Target: Myb-like domain-containing protein from Aphanomyces astaci, sequence: MATPTKRRNFTEEEDIMLLQQVTLEMPFQARRGQVMERWAEVASGLNTADEFRRTDIDAKKACNHFILLLDAHRKDNN
Starting binder, a 93-residue minibinder: SKELTEEEKKEIIQEKFKKLFEKIPKMPPSKSNLREVIDELIDIMAEHFNEESAKGFIDEIAAAMAEDEEDEDYSEDPKEIFKDLIEDHERRQ

Backbone model:
């Protein structure tokens, strides 16, 4: 029962690094069928960065965290 | 009579992404800078989303999240989050 939760709290540095990779890879403009591949490129960029100390972020985690950032931000603005 | 072709619209979006990409490394990590980057991303995404690209993007994300996979950083539902984001943006225009 006491399974440690996955770290949901990226630091602000990690959040900004994620957003930078998103602006580079532009998953929103991926061709049909290539969206998650583009998210894999986002994750790859993060995993190779020296300042990104997490290990083995994958496409799903990168995408999911981006969605969480958007949702939190939208709620914060209201 | 359109004044902008589909390709011209895509170029404008890509230019906005490029400017944001170049801006981010110059910004110290902080809450205010994070909010600014997210604001700009939301604006670009809201401009980009049309019938085809938004639907395809959301459908692929939702399908990936529906896979039988352990996800302890669980968001409610990517489709619902993006739907709310798009509707909120449209209502404020």

Every structure and every effect described here was computed from models; none has been measured in an experiment.

By the model's reckoning, the S53G, I81L variant was as good a binder as the running best, which at this point was the starting design. S53, in helix 3, had no steady contact with the target, and neither did glycine. I81, in helix 4, sat against the target's D71; leucine kept that contact and also reached I67, L70 and R74. Swapping one greasy side chain for another of the same size probably changed too little to matter. Neither mutation was carried forward.

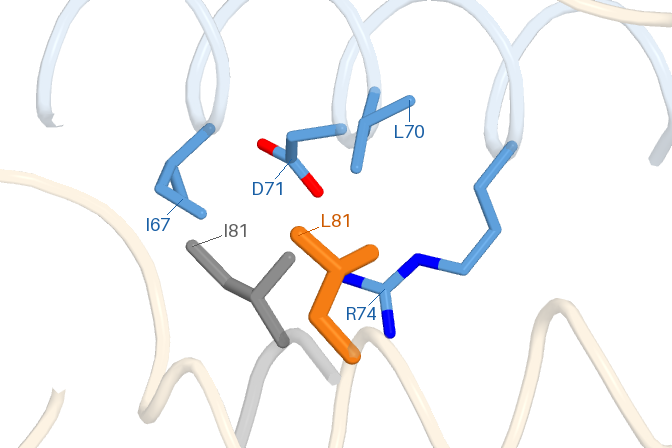
I81L on the binder, with the old side chain in gray, the new one in orange, and the target's I67, L70, D71 and R74 in blue. Here and below, any dashes link polar atoms that lie close in one sampled model; only those that persist from model to model count as bonds in the text.

As a result of F17Y, E69Q and R92N, predicted affinity toward the target was neither gained nor lost. F17, in helix 1, packed against the target's T23, M26 and F28. Tyrosine held on to T23 and M26 but gave up F28. E69, in a loop, and R92, in helix 4, touched nothing steadily before or after. Tyrosine is still a large aromatic ring, which may be why the swap was tolerated. The starting design remained the running best.

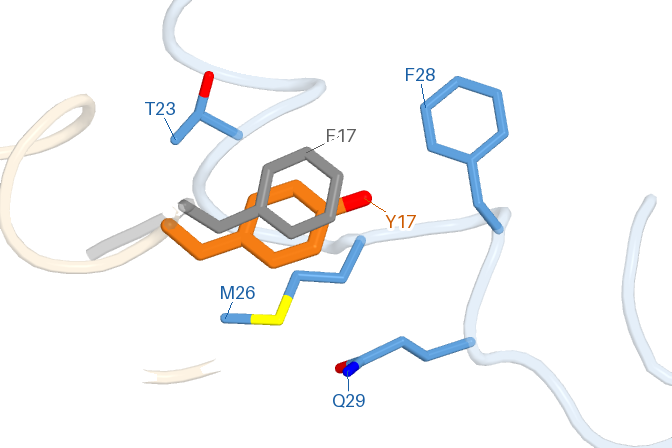
F17Y on the binder, near the target's T23, M26, F28 and Q29.

The F21N, I38L, M65N variant looked, in the predictions, like a better binder than the running best. In helix 1, F21 had packed against the target's Q20 and L24; asparagine instead made hydrogen bonds to the backbone of Q20 and to T23. In helix 2, leucine at 38 kept I38's contacts with L19 and H73 and added L69. In helix 3, M65 lost its packing against K60 and C63, while N65 hydrogen-bonded to N64. The gain may come partly from polar side chains meeting polar partners at 21 and 65, but the three mutations arrived together and none can be credited alone. All three were carried forward.

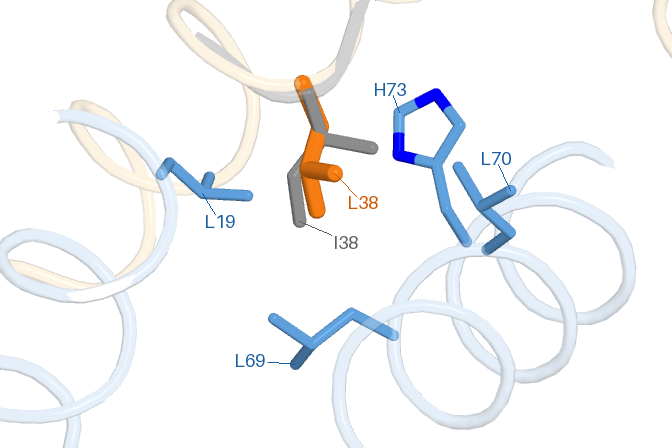
I38L on the binder, near the target's L19, L69, L70 and H73.

F17M and E76R, tested against the target, had no predicted effect. Methionine at 17 kept all three of phenylalanine's contacts, with the target's T23, M26 and F28, so a flexible greasy chain appears to serve there as well as a ring. E76, in the loop before helix 4, lay near the target's D71, a pairing of like charges. Arginine escaped that, only to lie near the positively charged R74. The running best was still the variant with N21, L38 and N65.

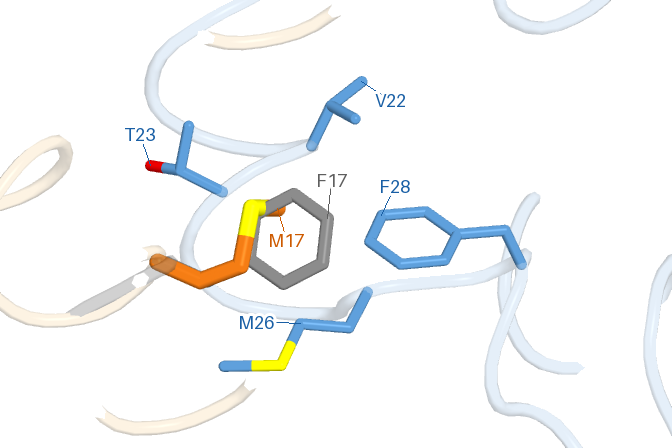
F17M on the binder, near the target's V22, T23, M26 and F28.

By the model's reckoning, the L41R, Y74Q variant was a far weaker binder than the running best. L41, in the middle of helix 2, packed against the target's L19, V22, T23, F28 and F66, a thoroughly greasy neighborhood. Y74, in the loop before helix 4, rested on N64 and L68. With both changed, the model could not place the binder reliably, so there are no new contacts to compare. Burying arginine's charge among those greasy residues is the likelier cause, though Y74Q was not tested separately. Both mutations were dropped.

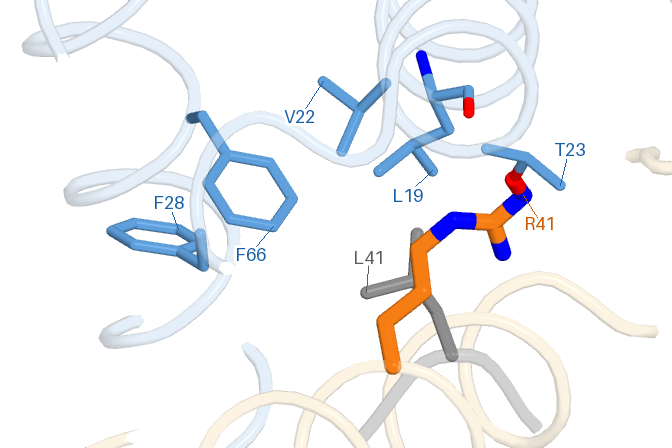
L41R on the binder, near the target's L19, V22, T23, F28 and F66.

As a result of Q14E, R35S and L41I, predicted affinity was neither gained nor lost. Q14, in helix 1, had packed against the target's M26 and hydrogen-bonded to Q29; glutamate touched both residues but lost the hydrogen bond. R35, in helix 2, gave up a salt bridge with D76 and a hydrogen bond to N77, leaving serine with only a faint touch on H73. Isoleucine at 41 kept every leucine contact except V22, as might be expected of a side chain equally greasy and similar in size. Why losing the arginine's polar contacts cost nothing is not clear from the model. The running best did not change.

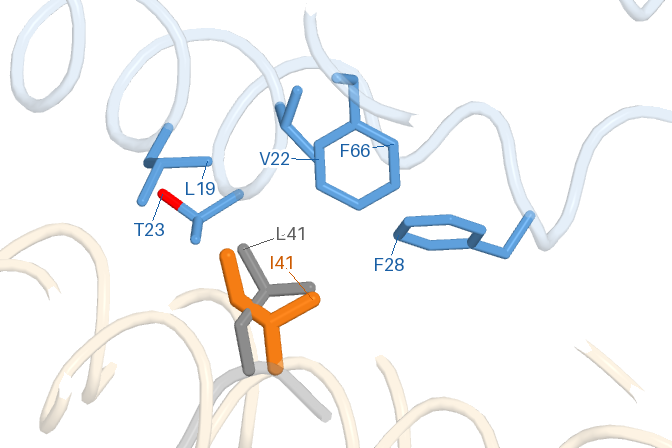
L41I on the binder, near the target's L19, V22, T23, F28 and F66.

The E60I, E80Y variant looked like a worse binder than the running best in the predictions. E60, in helix 3, made hydrogen bonds through its side chain to the backbone of the target's G33 and V35 and packed against both. Isoleucine kept only the packing against V35. E80, in helix 4, had just grazed R74, and tyrosine found no steady contact. Elsewhere, Q14 lost its hydrogen bond to Q29. The likeliest reason for the drop is that isoleucine cannot form the hydrogen bonds E60 made, but E80Y may have contributed. Neither mutation was kept.

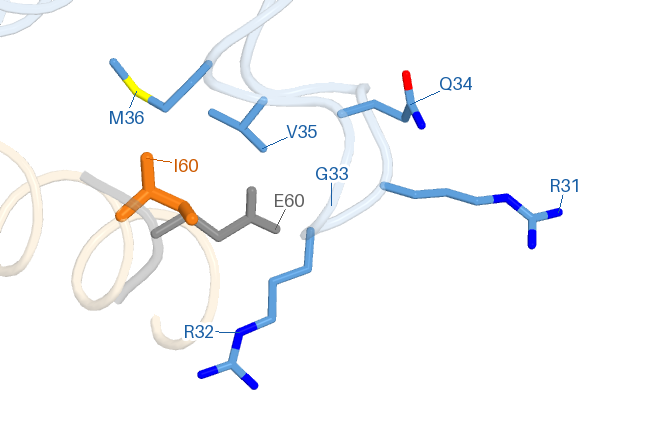
E60I on the binder, near the target's R31, R32, G33, Q34, V35 and M36.

Y74F and E76L, both in the loop before helix 4, had no predicted effect against the target. Phenylalanine still packed against the target's N64, trading L68 for I67. Leucine at 76 removed the like-charge pairing with the target's D71 and packed against I67, L68 and D71. The binder's own D71 also gained a salt bridge with the target's K60, while L41 lost its contact with T23. These apparent improvements did not add up to a predicted gain, and the contacts don't explain why. The running best stood.

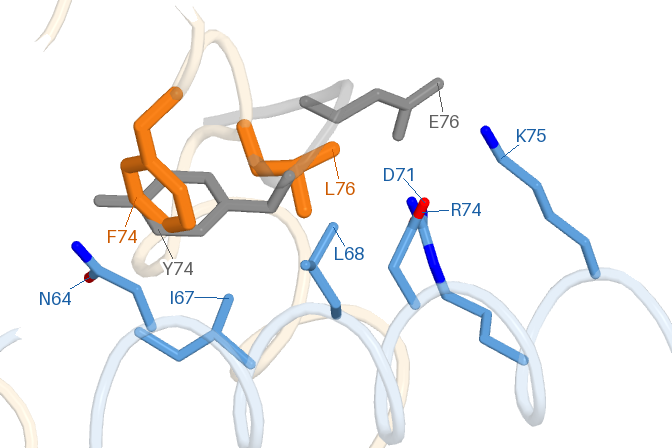
Y74F and E76L on the binder, near the target's N64, I67, L68, D71, R74 and K75.

By the model's reckoning, the Q14S, Y74I, L85I variant was as good a binder as the running best. Serine at 14 still reached the target's M26 but lost the hydrogen bond to Q29. Isoleucine at 74 kept only a faint touch on N64. In helix 4, L85 had packed against L70 and R74, and isoleucine held on to L70. That last swap kept a greasy side chain against a greasy partner, which fits the unchanged prediction. None of the three was carried forward.

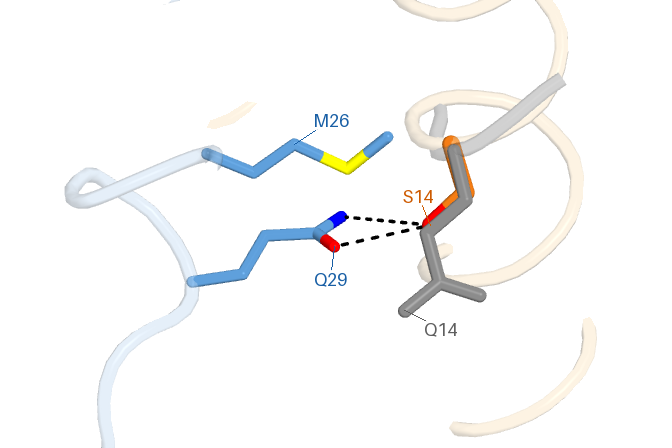
Q14S on the binder, near the target's M26 and Q29.

As a result of M45W and I81V, predicted affinity was neither gained nor lost. M45, in helix 2, packed against the target's F28 and F66; tryptophan kept F28 only. Valine at 81 swapped contacts with L70 and R74 for one with I67 and stayed against D71. L41 lost three of its neighbors, but a new backbone hydrogen bond from A64 to K60 appeared. Both new side chains remained greasy, which may be what these positions mainly require. The running best was unchanged.

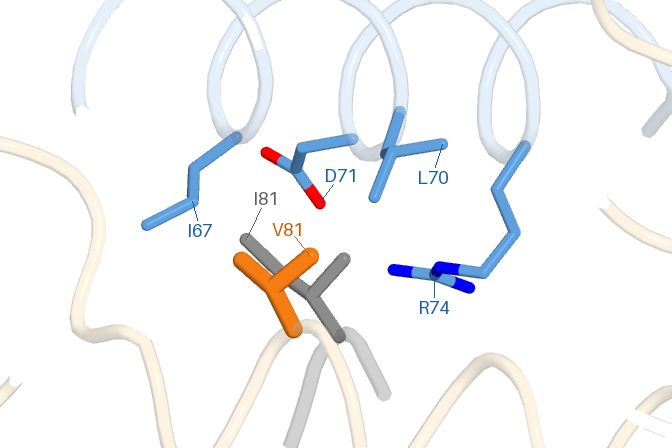
I81V on the binder, near the target's I67, L70, D71 and R74.

The L38V, L85D variant looked like a much worse binder than the running best in the predictions. Valine at 38, in helix 2, kept the target's H73 but lost L19 and L69. Aspartate at 85, in helix 4, lost all steady contact, where leucine had packed against L70 and R74. A charged side chain is poorly suited to a spot beside L70, and valine is shorter than leucine, so either change could have done harm. The trial cannot divide the blame. Both were discarded.

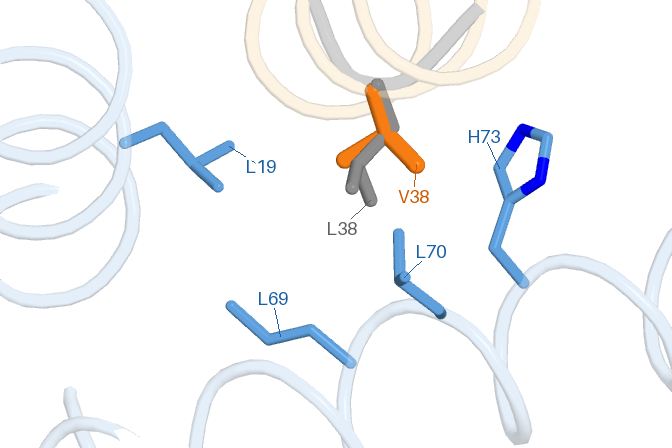
L38V on the binder, near the target's L19, L69, L70 and H73.

K10P, K31E and E60I were together predicted to be unfavorable against the target. K10, in helix 1, had grazed the target's Q29, and proline did not. K31, at the start of helix 2, lay near E12, so glutamate set two negative charges close together. Isoleucine at 60 again kept V35 and lost the hydrogen bonds to the backbone of G33 and V35. That loss is a plausible common thread with the earlier E60I variant, though the other two mutations may also have hurt. The running best held.

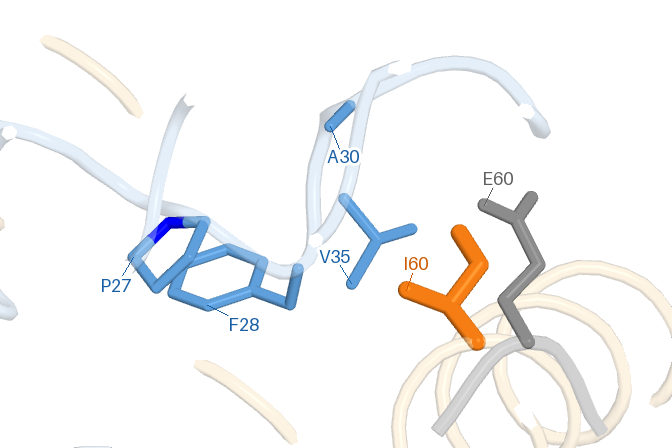
E60I on the binder, with the old binder laid onto the new pose, near the target's P27, F28, A30 and V35.

By the model's reckoning, the E60L, F82T variant was a weaker binder than the running best. Leucine at 60 packed against the target's V35 and W39 but, like isoleucine, could not replace the hydrogen bonds to the backbone. F82, in helix 4, had packed against L70; threonine, smaller and more polar, made no steady contact. New hydrogen bonds from Y74 to N64 and from the backbone of S75 to the target's D71 did not compensate. Either mutation could account for the drop, and neither was kept.

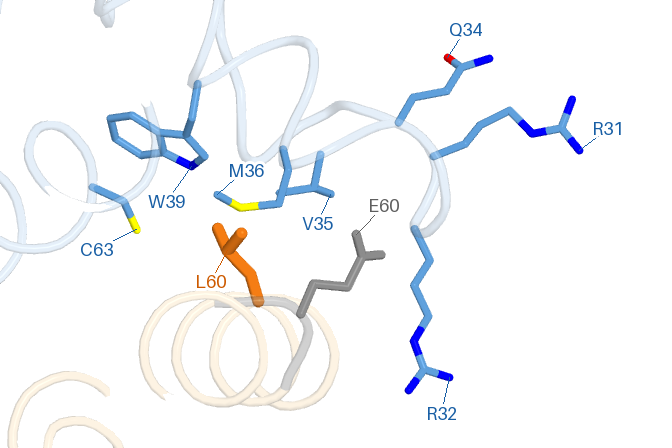
E60L on the binder, near the target's R31, R32, Q34, V35, M36, W39 and C63.

As a result of I13E and D73E, predicted affinity toward the target was gained. I13, in helix 1, had only grazed the target's Q29; glutamate packed against it and hydrogen-bonded to it. K10 and Q14 also came to pack against Q29. D73, in the loop before helix 4, barely met L68, and the longer glutamate did no more. The contacts therefore point to position 13, where a polar side chain now met a polar partner, but the mutations were not separated. Both joined N21, L38 and N65 in the new running best.

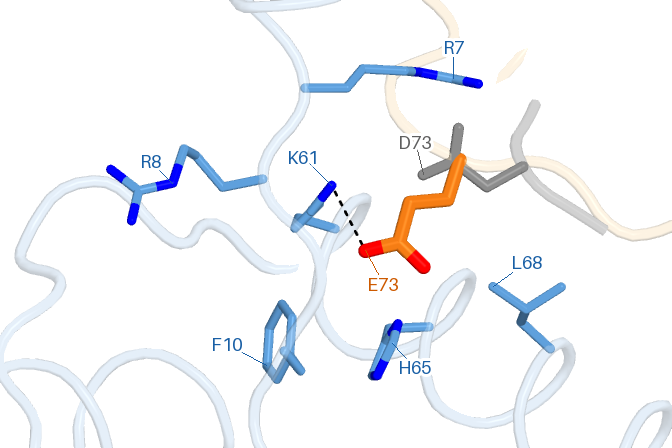
D73E on the binder, near the target's R7, R8, F10, K61, H65 and L68.

The Q14T, E80R variant looked like a worse binder than the running best in the predictions. Threonine at 14 kept the packing against the target's M26 and the hydrogen bond to Q29, losing only its packing against Q29. E80 had grazed the target's R74, and arginine made no steady contact. Placing a positive charge in the neighborhood of R74 may have been unhelpful, but the contacts don't settle the matter. Both mutations were dropped.

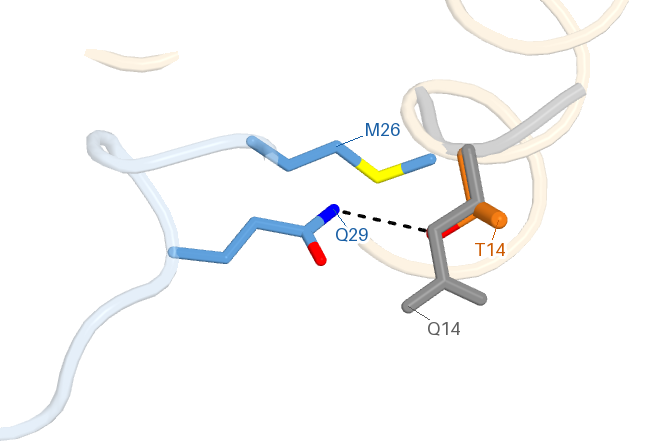
Q14T on the binder, near the target's M26 and Q29.

K10E, N33G and E80L were together predicted to be unfavorable against the target. Glutamate at 10 lost lysine's packing against the target's Q29, and the binder's E13 and Q14 lost theirs too. N33, in helix 2, grazed I16, as did glycine. Leucine at 80 lost the faint touch on R74. The weakened cluster around Q29 is a possible reason, but the three mutations cannot be told apart. The running best stayed as it was.

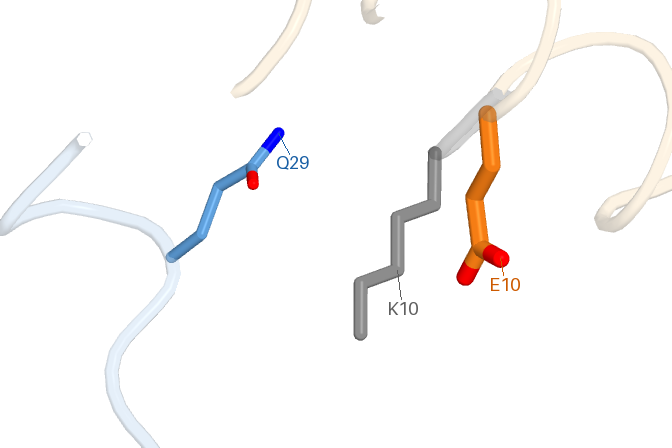
K10E on the binder, near the target's Q29.

By the model's reckoning, the N21H, E60M, A64F variant was a weaker binder than the running best. Histidine at 21 kept asparagine's hydrogen bonds to the backbone of the target's Q20 and to T23, and added packing against Q20 and L24. Methionine at 60 packed against V35, W39 and C63 but lost the hydrogen bonds to the backbone of G33, Q34 and V35. In helix 3, phenylalanine at 64 still met M36, as alanine had. The loss at 60 is the most visible cost, though A64F may have added to it. None was carried forward.

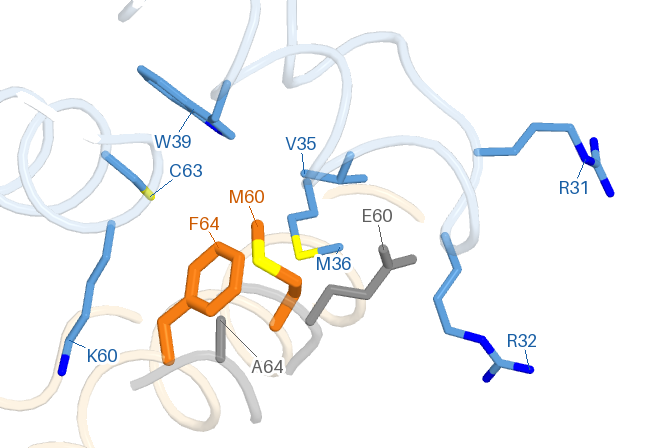
E60M and A64F on the binder, near the target's R31, R32, V35, M36, W39, K60 and C63.

As a result of I24H, P29N and E72W, much of the predicted affinity was lost. I24, near the end of helix 1, had packed against the target's Q20, and histidine had no steady contact. P29, in the following loop, had rested on the target's E13; asparagine only grazed I16 and Q20. In the loop before helix 4, E72 had packed against K61, while tryptophan turned to N64. The whole binder shifted on the target, and the binder's E13 lost Q29. With so much moving at once, no single cause can be named.

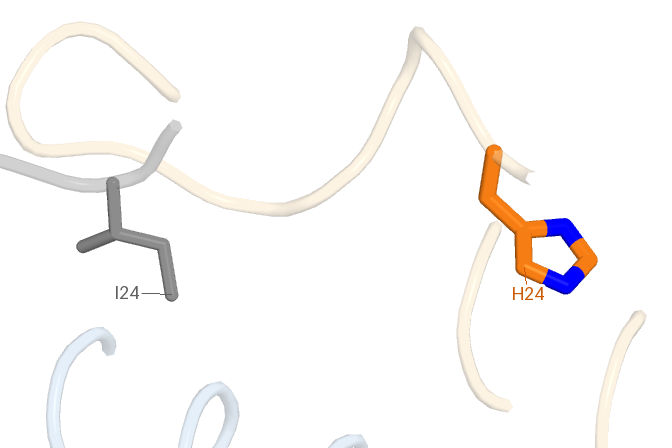
I24H on the binder, with the old binder laid onto the new pose and no target residue close enough to be drawn.

The overall best was therefore the variant carrying I13E, F21N, I38L, M65N and D73E, predicted to bind better than the starting design: SKELTEEEKKEIEQEKFKKLNEKIPKMPPSKSNLREVLDELIDIMAEHFNEESAKGFIDEIAAANAEDEEDEEYSEDPKEIFKDLIEDHERRQ

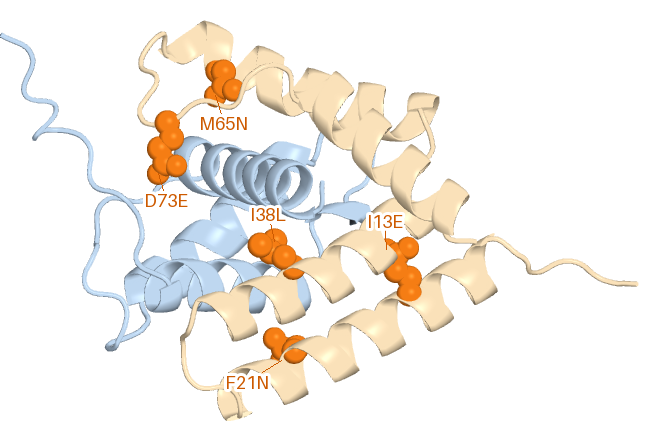
The whole final complex, with the target in pale blue, the binder in pale orange, and the side chains that differ from the start as orange spheres.

What this target wants, according to the predictions, is a greasy center with well-placed polar contacts around it. Helix 2 supplies much of that center. Position 41 favors leucine or isoleucine against the target's L19, F28 and F66, and arginine there is best avoided. Position 38 favors leucine, which reaches L19 and L69; valine reached neither, though it was tried only alongside L85D. Position 17 accepts phenylalanine, tyrosine or methionine, position 45 methionine or tryptophan, and position 81 isoleucine, leucine or valine. Position 85 accepts leucine or isoleucine, while aspartate is a poor bet beside L70.

The clearest polar lesson is to keep glutamate at 60, where it hydrogen-bonds to the backbone around the target's G33 and V35. Isoleucine, leucine and methionine all appeared in weaker variants, always with other mutations. Asparagine at 21 and glutamate at 13 are favored for their hydrogen bonds to the target's Q20 and T23 and to Q29, though each arrived in a group. Position 14 is less certain: glutamate and serine were tolerated, while threonine appeared in a weaker variant. At 80, tyrosine, arginine and leucine appeared only in weaker variants, so keeping glutamate is the cautious choice. It is also prudent to leave I24, P29 and E72 together as they are, since changing all three displaced the binder.